Designing a minibinder for a Malvaceae bromo domain-containing protein

The target is a bromo domain-containing protein from Malvaceae: MEAKDGTGYKNVREIYADVRLVFKNAMKYNDERHDVHIMAKTLLEKFEEKWLQLLPKVAEEEKRQVEDEAKSQIDMKLAQEAAHANMARELSNEQYVISS

The starting binder is: SAAEARREARRILEEVRRSASRDGTSPARMIIQVADAITRRLDRFEGEVILSLLLDTARIIAEVWREFSQ

Co-folded model of the target and the binder:
């Protein structure tokens, strides 16, 4: 797990799998006719339905995060280039003033 | 919002736990374990999408418990 505290979009899919496993284990360790198994099956079915409804938002969030990271890298590169160009301009201008 | 989702999910799970604690059956004990598991995740995770998933899970738990406890 890249983010231990689970603050990223990758953690949504990991949480889904984790919660799903809780319900599946309850089914695995209880007979099909037992009330606990029936309840866990109902929980899992309803949980899967909600996950399917959530998937478009998960995908949108993942896309937005990728775009934000790319923009941040571009902005940082542009800021570095601007700072470098500004420094070069300032050094050239300073040298011109002193030399003139 | 993330804060609203966390608050509402916690409220729901606390009510489910309170209700299930008055019932000594195996389904009631299982519901308490599930509610505890989701509550622990509410405390550990942030982000609107994660908390929305956990809120939906809390609502499902409450719905299923209500049906079984009728």
């Amino acid at each position: 797990m890249e983010a231990k505290d689970g603050t990223g979009y990758k953690n949504v899919r990991e949480i889904y799998a984790d919660v799903r496993l809780v319900f599946k284990n309850a089914m695995k360790y209880n007979d099909e006719r037992h009330d606990v198994h029936i309840m866990a099956k109902t929980l899992l079915e309803k949980f899967e339905e909600k996950w399917l409804q959530l998937l478009p938002k998960v995908a949108e969030e993942e896309k937005r995060q990728v775009e934000d990271e790319a923009k941040s890298q571009i902005d940082m590169k542009l800021a570095q280039e601007a700072a470098h160009a500004n420094m070069a301009r300032e050094l050239s201008n300073e040298q011109y003033v002193i030399s003139s | 919002s993330a804060a609203e989702a966390r608050r509402e999910a916690r409220r729901i799970l606390e009510e489910v736990r309170r209700s299930a604690s008055r019932d000594g059956t195996s389904p009631a004990r299982m519901i308490i374990q599930v509610a505890d598991a989701i509550t622990r995740r509410l405390d550990r995770f942030e982000g609107e999408v994660i908390l929305s998933l956990l809120l939906d899970t809390a609502r499902i738990i409450a719905e299923v418990w209500r049906e079984f406890s009728q």

All structures and binding outcomes here are inferred by computation, and none is measured.

1. What happens when the starting design, our first template, takes S52N and L53V in helix 3? The variant scores far below it. Binder position 52 has no lasting contact as serine or asparagine. At 53, the shorter valine meets the target's Trp51 in place of its Leu54, and binder Ile38 loses target Val19. Reduced reach at 53 is a plausible cause, though the two changes are not separated.

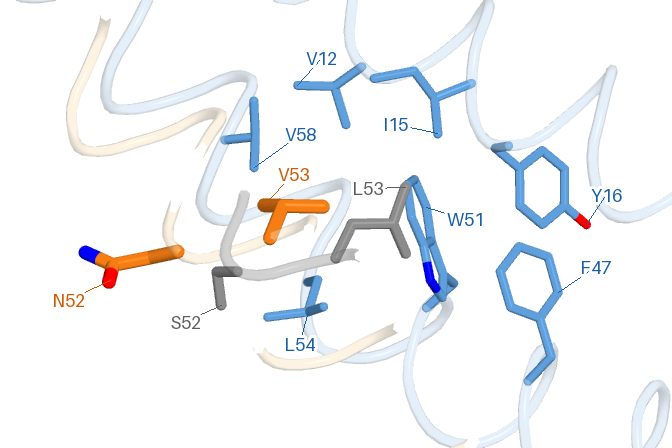
L53V and S52N near target Tyr16, Phe47, Trp51 and Leu54, with old side chains gray, new ones orange and target residues blue. Each close-up shows one of several predicted models, with close polar atoms joined by dashes; the text follows the consensus of the predictions, so the two can differ.

2. How does the complex respond to two larger side chains in helix 3, V49I and F68W? The pair is predicted to destabilize it greatly. In the template, binder Val49 rests against target Glu61, and binder Phe68 against target Met39. The variant cannot be placed reliably on the target, so its contacts cannot tell us which enlargement matters.

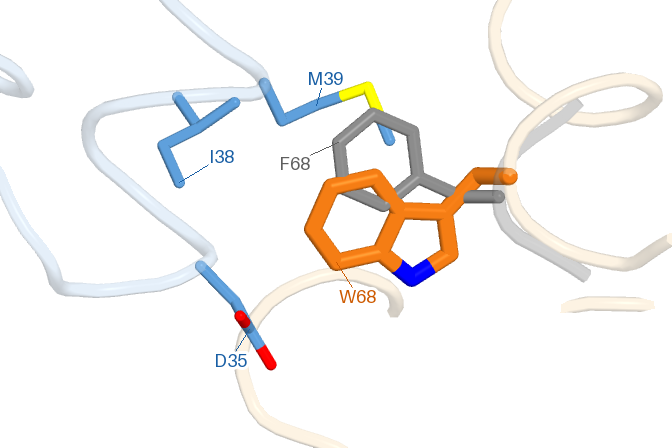
F68W beside target Asp35, Ile38 and Met39.

3. What about F45L in the binder's loop, together with E63R in helix 3? This step scores far below the template. It removes the aromatic ring lying against target Ile15 and reverses a charge that has no steady partner on the target. No dependable arrangement of the complex emerges, and either change could be responsible.

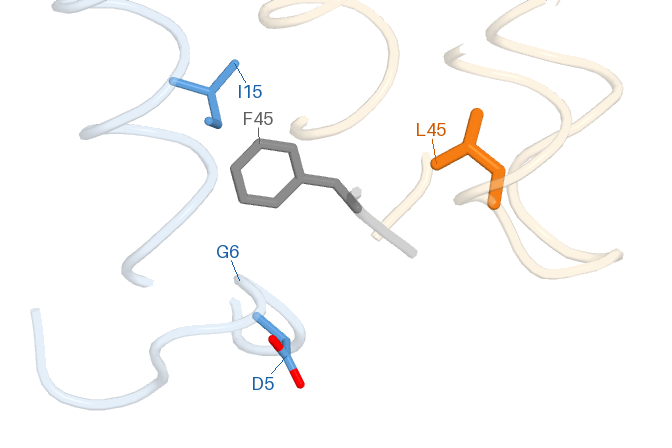
F45L overlaid on the template's pose, near target Asp5, Gly6 and Ile15.

4. What if the loop's ring gains a hydroxyl through F45Y? The change is predicted to destabilize the complex. Binder Tyr45 still touches target Ile15, while binder Pro27 and Val49 add contacts with target Asp35 and Lys57, respectively. These contacts do not explain the decline, although a polar hydroxyl can be costly to bury.

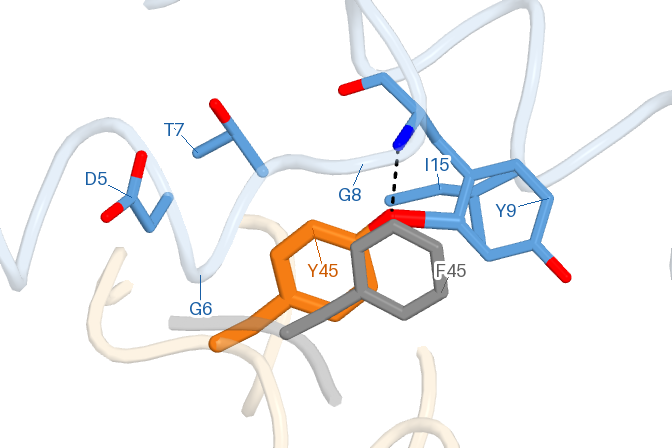
F45Y with target Ile15 and the stretch from Asp5 to Tyr9.

5. Does it matter if D56N removes a negative charge from helix 3? It does: the variant scores far below the template. Binder Asp56 has no persistent target contact at this stage, yet the similarly sized asparagine leaves the binder's placement uncertain. Attraction to the nearby target Lys50 may contribute, but that is an inference.

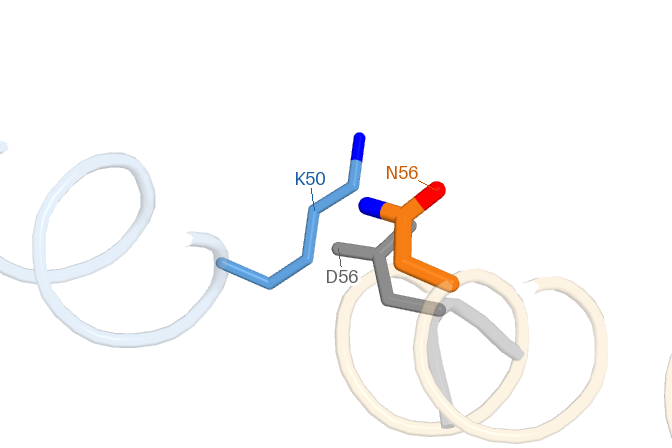
D56N superimposed on the template's pose, next to target Lys50.

6. How does an aromatic ring fare in helix 3, with T57F? It scores below the template. Binder Thr57 only grazes target Phe47, whereas phenylalanine lies against both that residue and target Val19. Binder Pro27 also gains target Asp35 and Val36, but binder Ile38 loses Val19. The ring may be competing for a surface that helix 2 already covers.

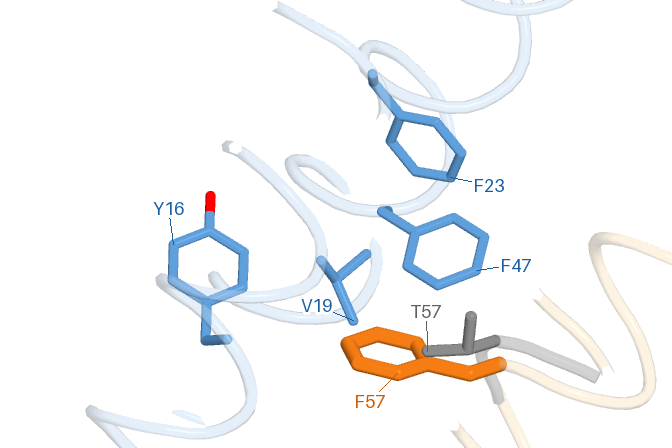
T57F among target Tyr16, Val19, Phe23 and Phe47.

7. What does a longer, more flexible side chain do in helix 3, with L53M? The prediction is a strongly destabilized complex. Binder Met53 keeps leucine's contact with target Leu54 and adds target Trp51. However, the binder moves, and its Ile38 and Ile60 part from target Val19 and Phe47, respectively. Leucine's branched shape may help seat both helices.

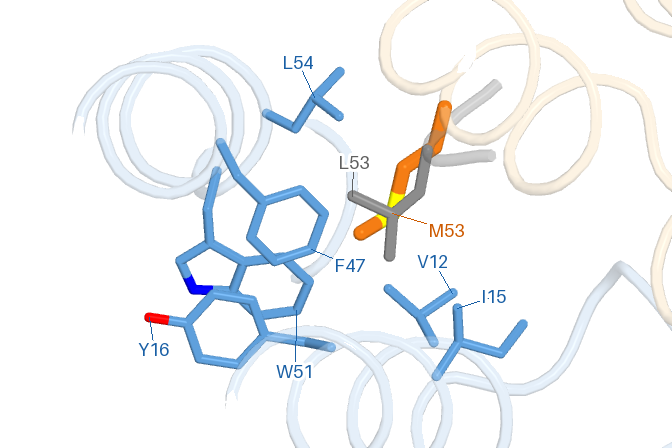
L53M surrounded by target Val12, Ile15, Tyr16, Phe47, Trp51 and Leu54.

8. What follows from P27F, near the start of helix 2? The design falls far below the template. Binder Pro27 sits against target Met39, and with phenylalanine there is no trustworthy model of how the proteins meet. Proline is compact and suits the first turn of a helix, so either added bulk or altered backbone preferences could be involved.

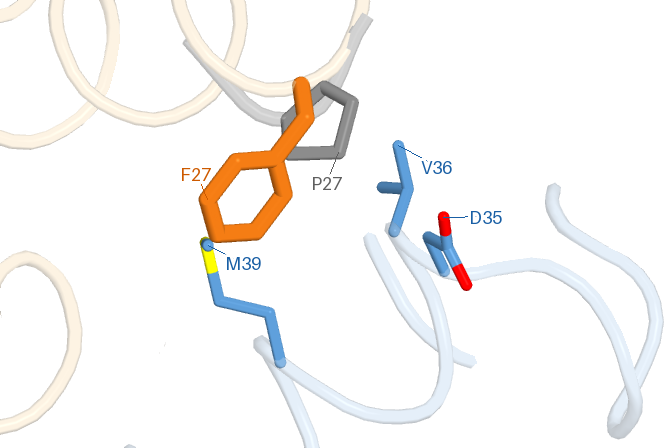
P27F laid over the template's pose, near target Asp35, Val36 and Met39.

9. Where does trimming helix 3 with I60A and W65V lead? Together they are predicted to destabilize the complex severely. Binder Ile60 leans on target Phe47 and Lys50, while alanine merely brushes Lys50. Binder position 65 has no steady contact in either form. Lost hydrophobic packing at 60 is the visible candidate, but removing tryptophan might also affect the binder's own fold.

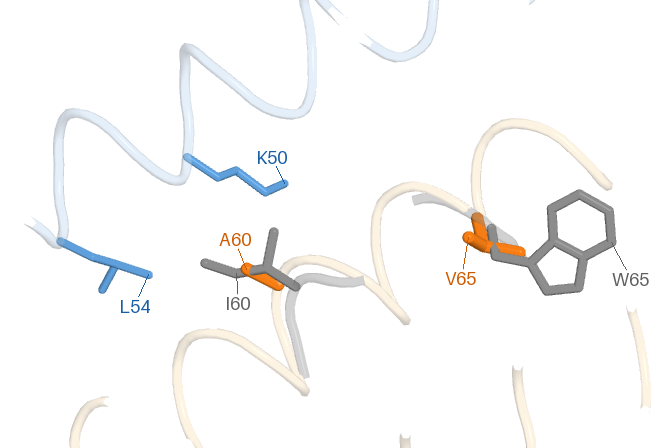
I60A and W65V with target Lys50 and Leu54, the old binder overlaid on the new pose.

10. And if helix 3 is trimmed by I50A? This change is predicted to stabilize the complex, and the variant becomes the template. Binder Ile50 presses on target Val12, whereas alanine only skims target Val12 and Ile15. Elsewhere, binder Pro27, Ala37 and Thr57 gain target Val36, Val22 and Phe23, respectively. Less bulk at one spot may let the rest of the binder settle closer.

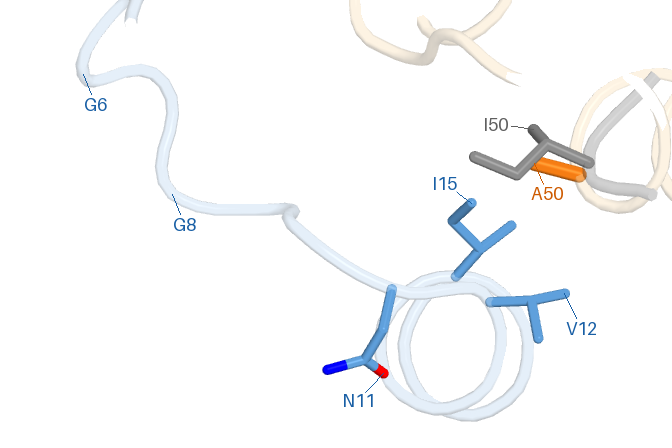
I50A near target Asn11, Val12 and Ile15.

11. With Ala50 carried forward, how do I38F in helix 2 and D56Y in helix 3 fare? They score far below the new template. There, binder Ile38 contacts target Val19 and binder Asp56 now lies against target Lys50. The two aromatic replacements leave the complex without a reliable geometry. Crowding and the loss of a complementary charge are both possible reasons.

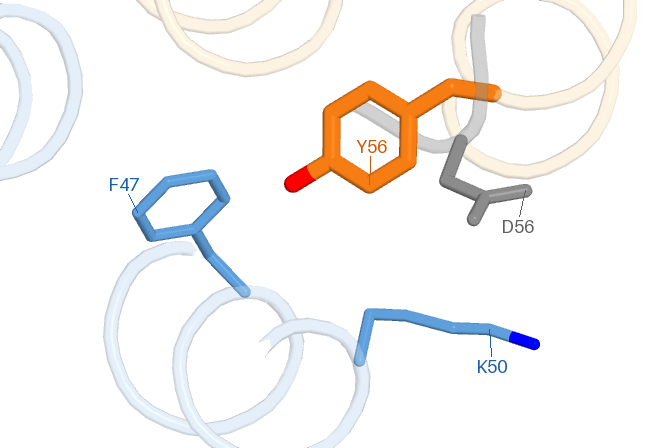
D56Y placed on the template's pose, beside target Phe47 and Lys50.

12. What comes of pairing S26V in helix 2 with E63R in helix 3? A large destabilization is predicted. Binder Ser26 hydrogen-bonds to target Arg33, while valine touches target Val36 instead. Binder Glu63 forms a salt bridge with target Lys46 in this template, while arginine puts a positive charge beside target Lys50. The binder also shifts, gaining contacts around target Val22 and losing some at target Met39. Either lost polar interaction, or the repulsion, could contribute.

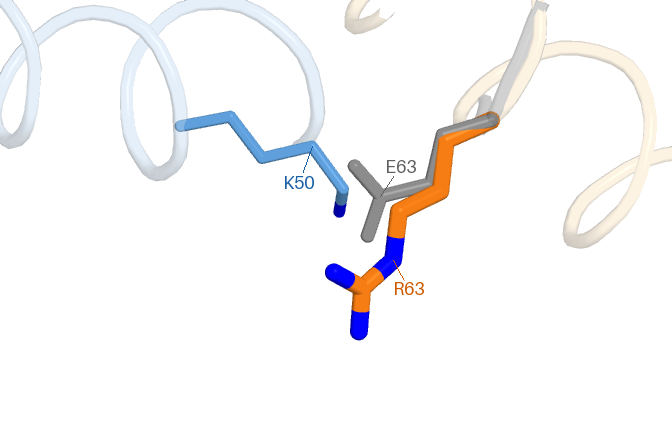
E63R next to target Lys50, with the old binder superimposed on the new pose.

13. How does L53F in helix 3 compare with the template? It scores far below it. Binder Leu53 now nestles among target Tyr16, Phe47, Trp51 and Leu54, and the phenylalanine variant finds no convincing placement. An aromatic pocket need not welcome another ring, and this one probably lacks room for a broad, rigid side chain.

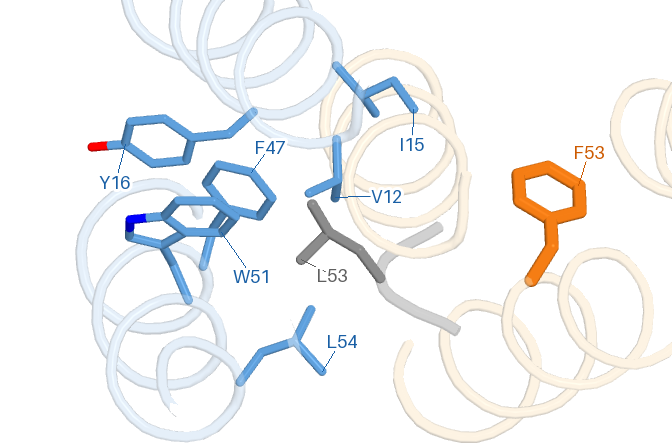
L53F overlaid on the template's pose, among target Tyr16, Phe47, Trp51 and Leu54.

14. What is the effect of F45M in the loop plus V49N in helix 3? The variant scores about level with the template, which is kept. Binder position 45 trades target Tyr9 and Ile15 for Asn11, and position 49 trades target Val12, Leu54 and Glu61 for Arg64. As the binder repositions, helix 2 gains contacts with target Val19, Val22 and Phe23 and sheds some with Val36 and Met39. The gains may offset the losses.

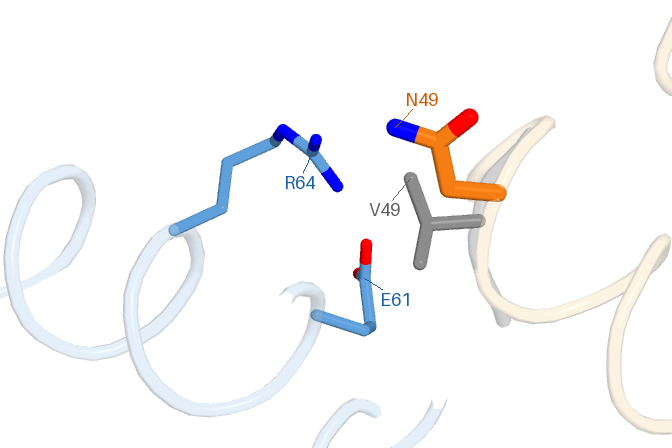
V49N near target Glu61 and Arg64, with the old binder laid over the new pose.

15. What about M30Y in helix 2 with V49L in helix 3? The pair scores above the template, and both changes are carried forward. Binder Tyr30 keeps methionine's contacts with target Ala26, Val36, Met39 and Ala40, though not Leu43. Binder Leu49 keeps target Val12 and Glu61 and exchanges target Leu54 for Lys57 and Val58. Among other adjustments, binder Trp65 gains target Met39, while helix 2 loses contacts with target Val22. Both new side chains may fill their patches better, but neither can be credited alone.

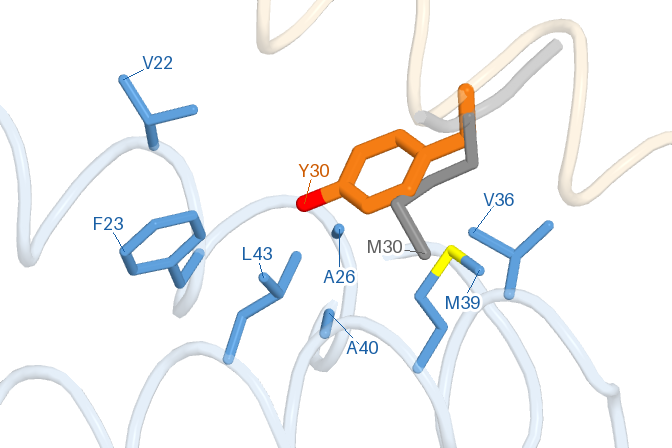
M30Y among target Ala26, Val36, Met39, Ala40 and Leu43.

16. How does L53F behave now that the template carries Tyr30 and Leu49? Again it is predicted to destabilize the complex greatly. From helix 3, binder Leu53 touches target Val12 and Ile15 as well as Tyr16, Phe47, Trp51 and Leu54. Phenylalanine once more leaves the binding arrangement unresolved, which strengthens the inference that this pocket is closely fitted to leucine.

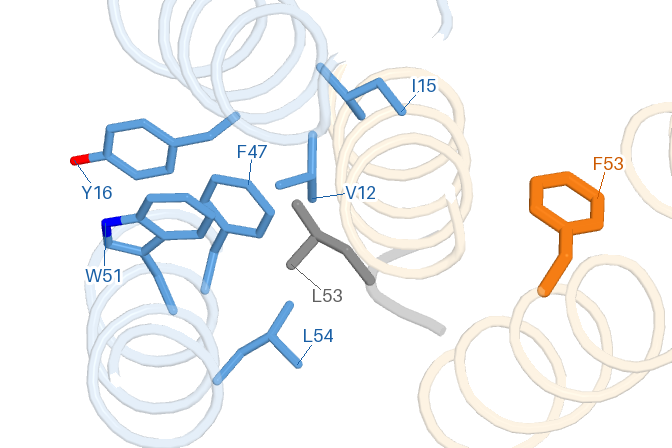
L53F set onto the template's pose, with target Val12, Ile15, Tyr16, Phe47, Trp51 and Leu54.

17. What happens when R41V and R44L make the end of helix 2 more hydrophobic? The result scores far below the template. Binder Arg41 forms a salt bridge with target Asp18, which valine cannot make, while binder Arg44 has no regular target partner. The variant has no reliable placement. Losing the bridge is a likely contributor, although it is not tested separately.

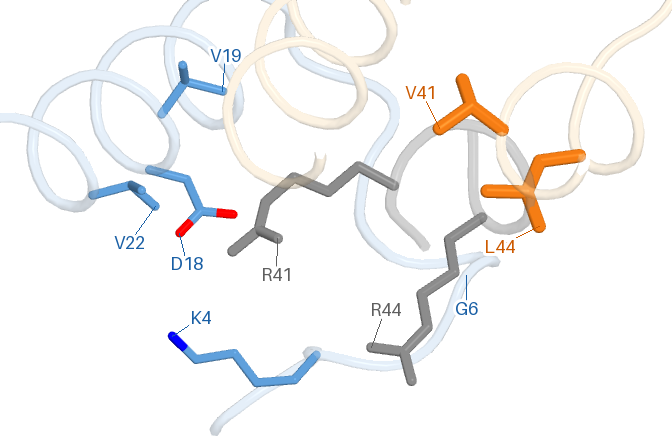
R41V and R44L superimposed on the template's pose, near target Asp18, Val19 and Val22.

The best design carries M30Y, V49L and I50A and scores far above the start: SAAEARREARRILEEVRRSASRDGTSPARYIIQVADAITRRLDRFEGELALSLLLDTARIIAEVWREFSQ

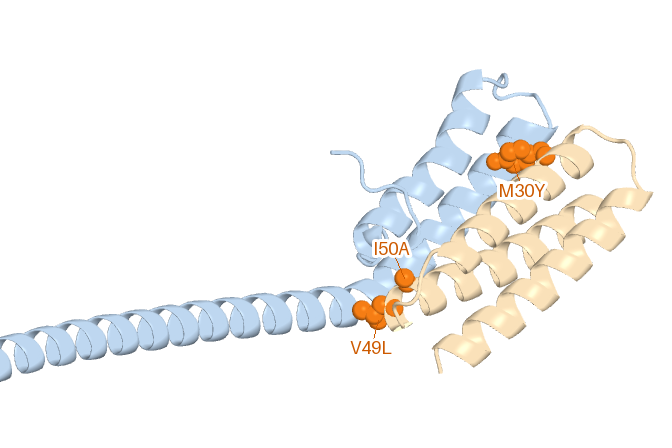
The whole final complex, with the target pale blue, the binder pale orange and the side chains changed by M30Y, V49L and I50A as orange spheres.

The predictions favor a binder that lays two helices across the target's hydrophobic surface, with side chains matched in size and shape. On helix 3, they favor leucine at 53, in the pocket around target Tyr16, Phe47 and Trp51, and a small alanine at 50. Binder Ile60, Val64 and Phe68 continue the nonpolar stripe from target Phe47 to Met39. On helix 2, compact Pro27 meets target Met39, while binder Val34 and Ile38 cover target Phe23 and Val19. Tyrosine at binder position 30 and leucine at 49 are favored as a pair. In the loop, phenylalanine at 45 is preferred to tyrosine beside target Ile15, though methionine is tolerated together with asparagine at 49.

Around this core, the predictions favor complementary charges: binder Arg41 facing target Asp18, and binder Asp56 and Glu63 facing target Lys50 and Lys46. They argue against removing or reversing those charges, although only position 56 is changed in isolation. They also argue against methionine at binder position 53 and phenylalanine at 27, 53 or 57. A new local contact is worth judging by what happens across the rest of the interface.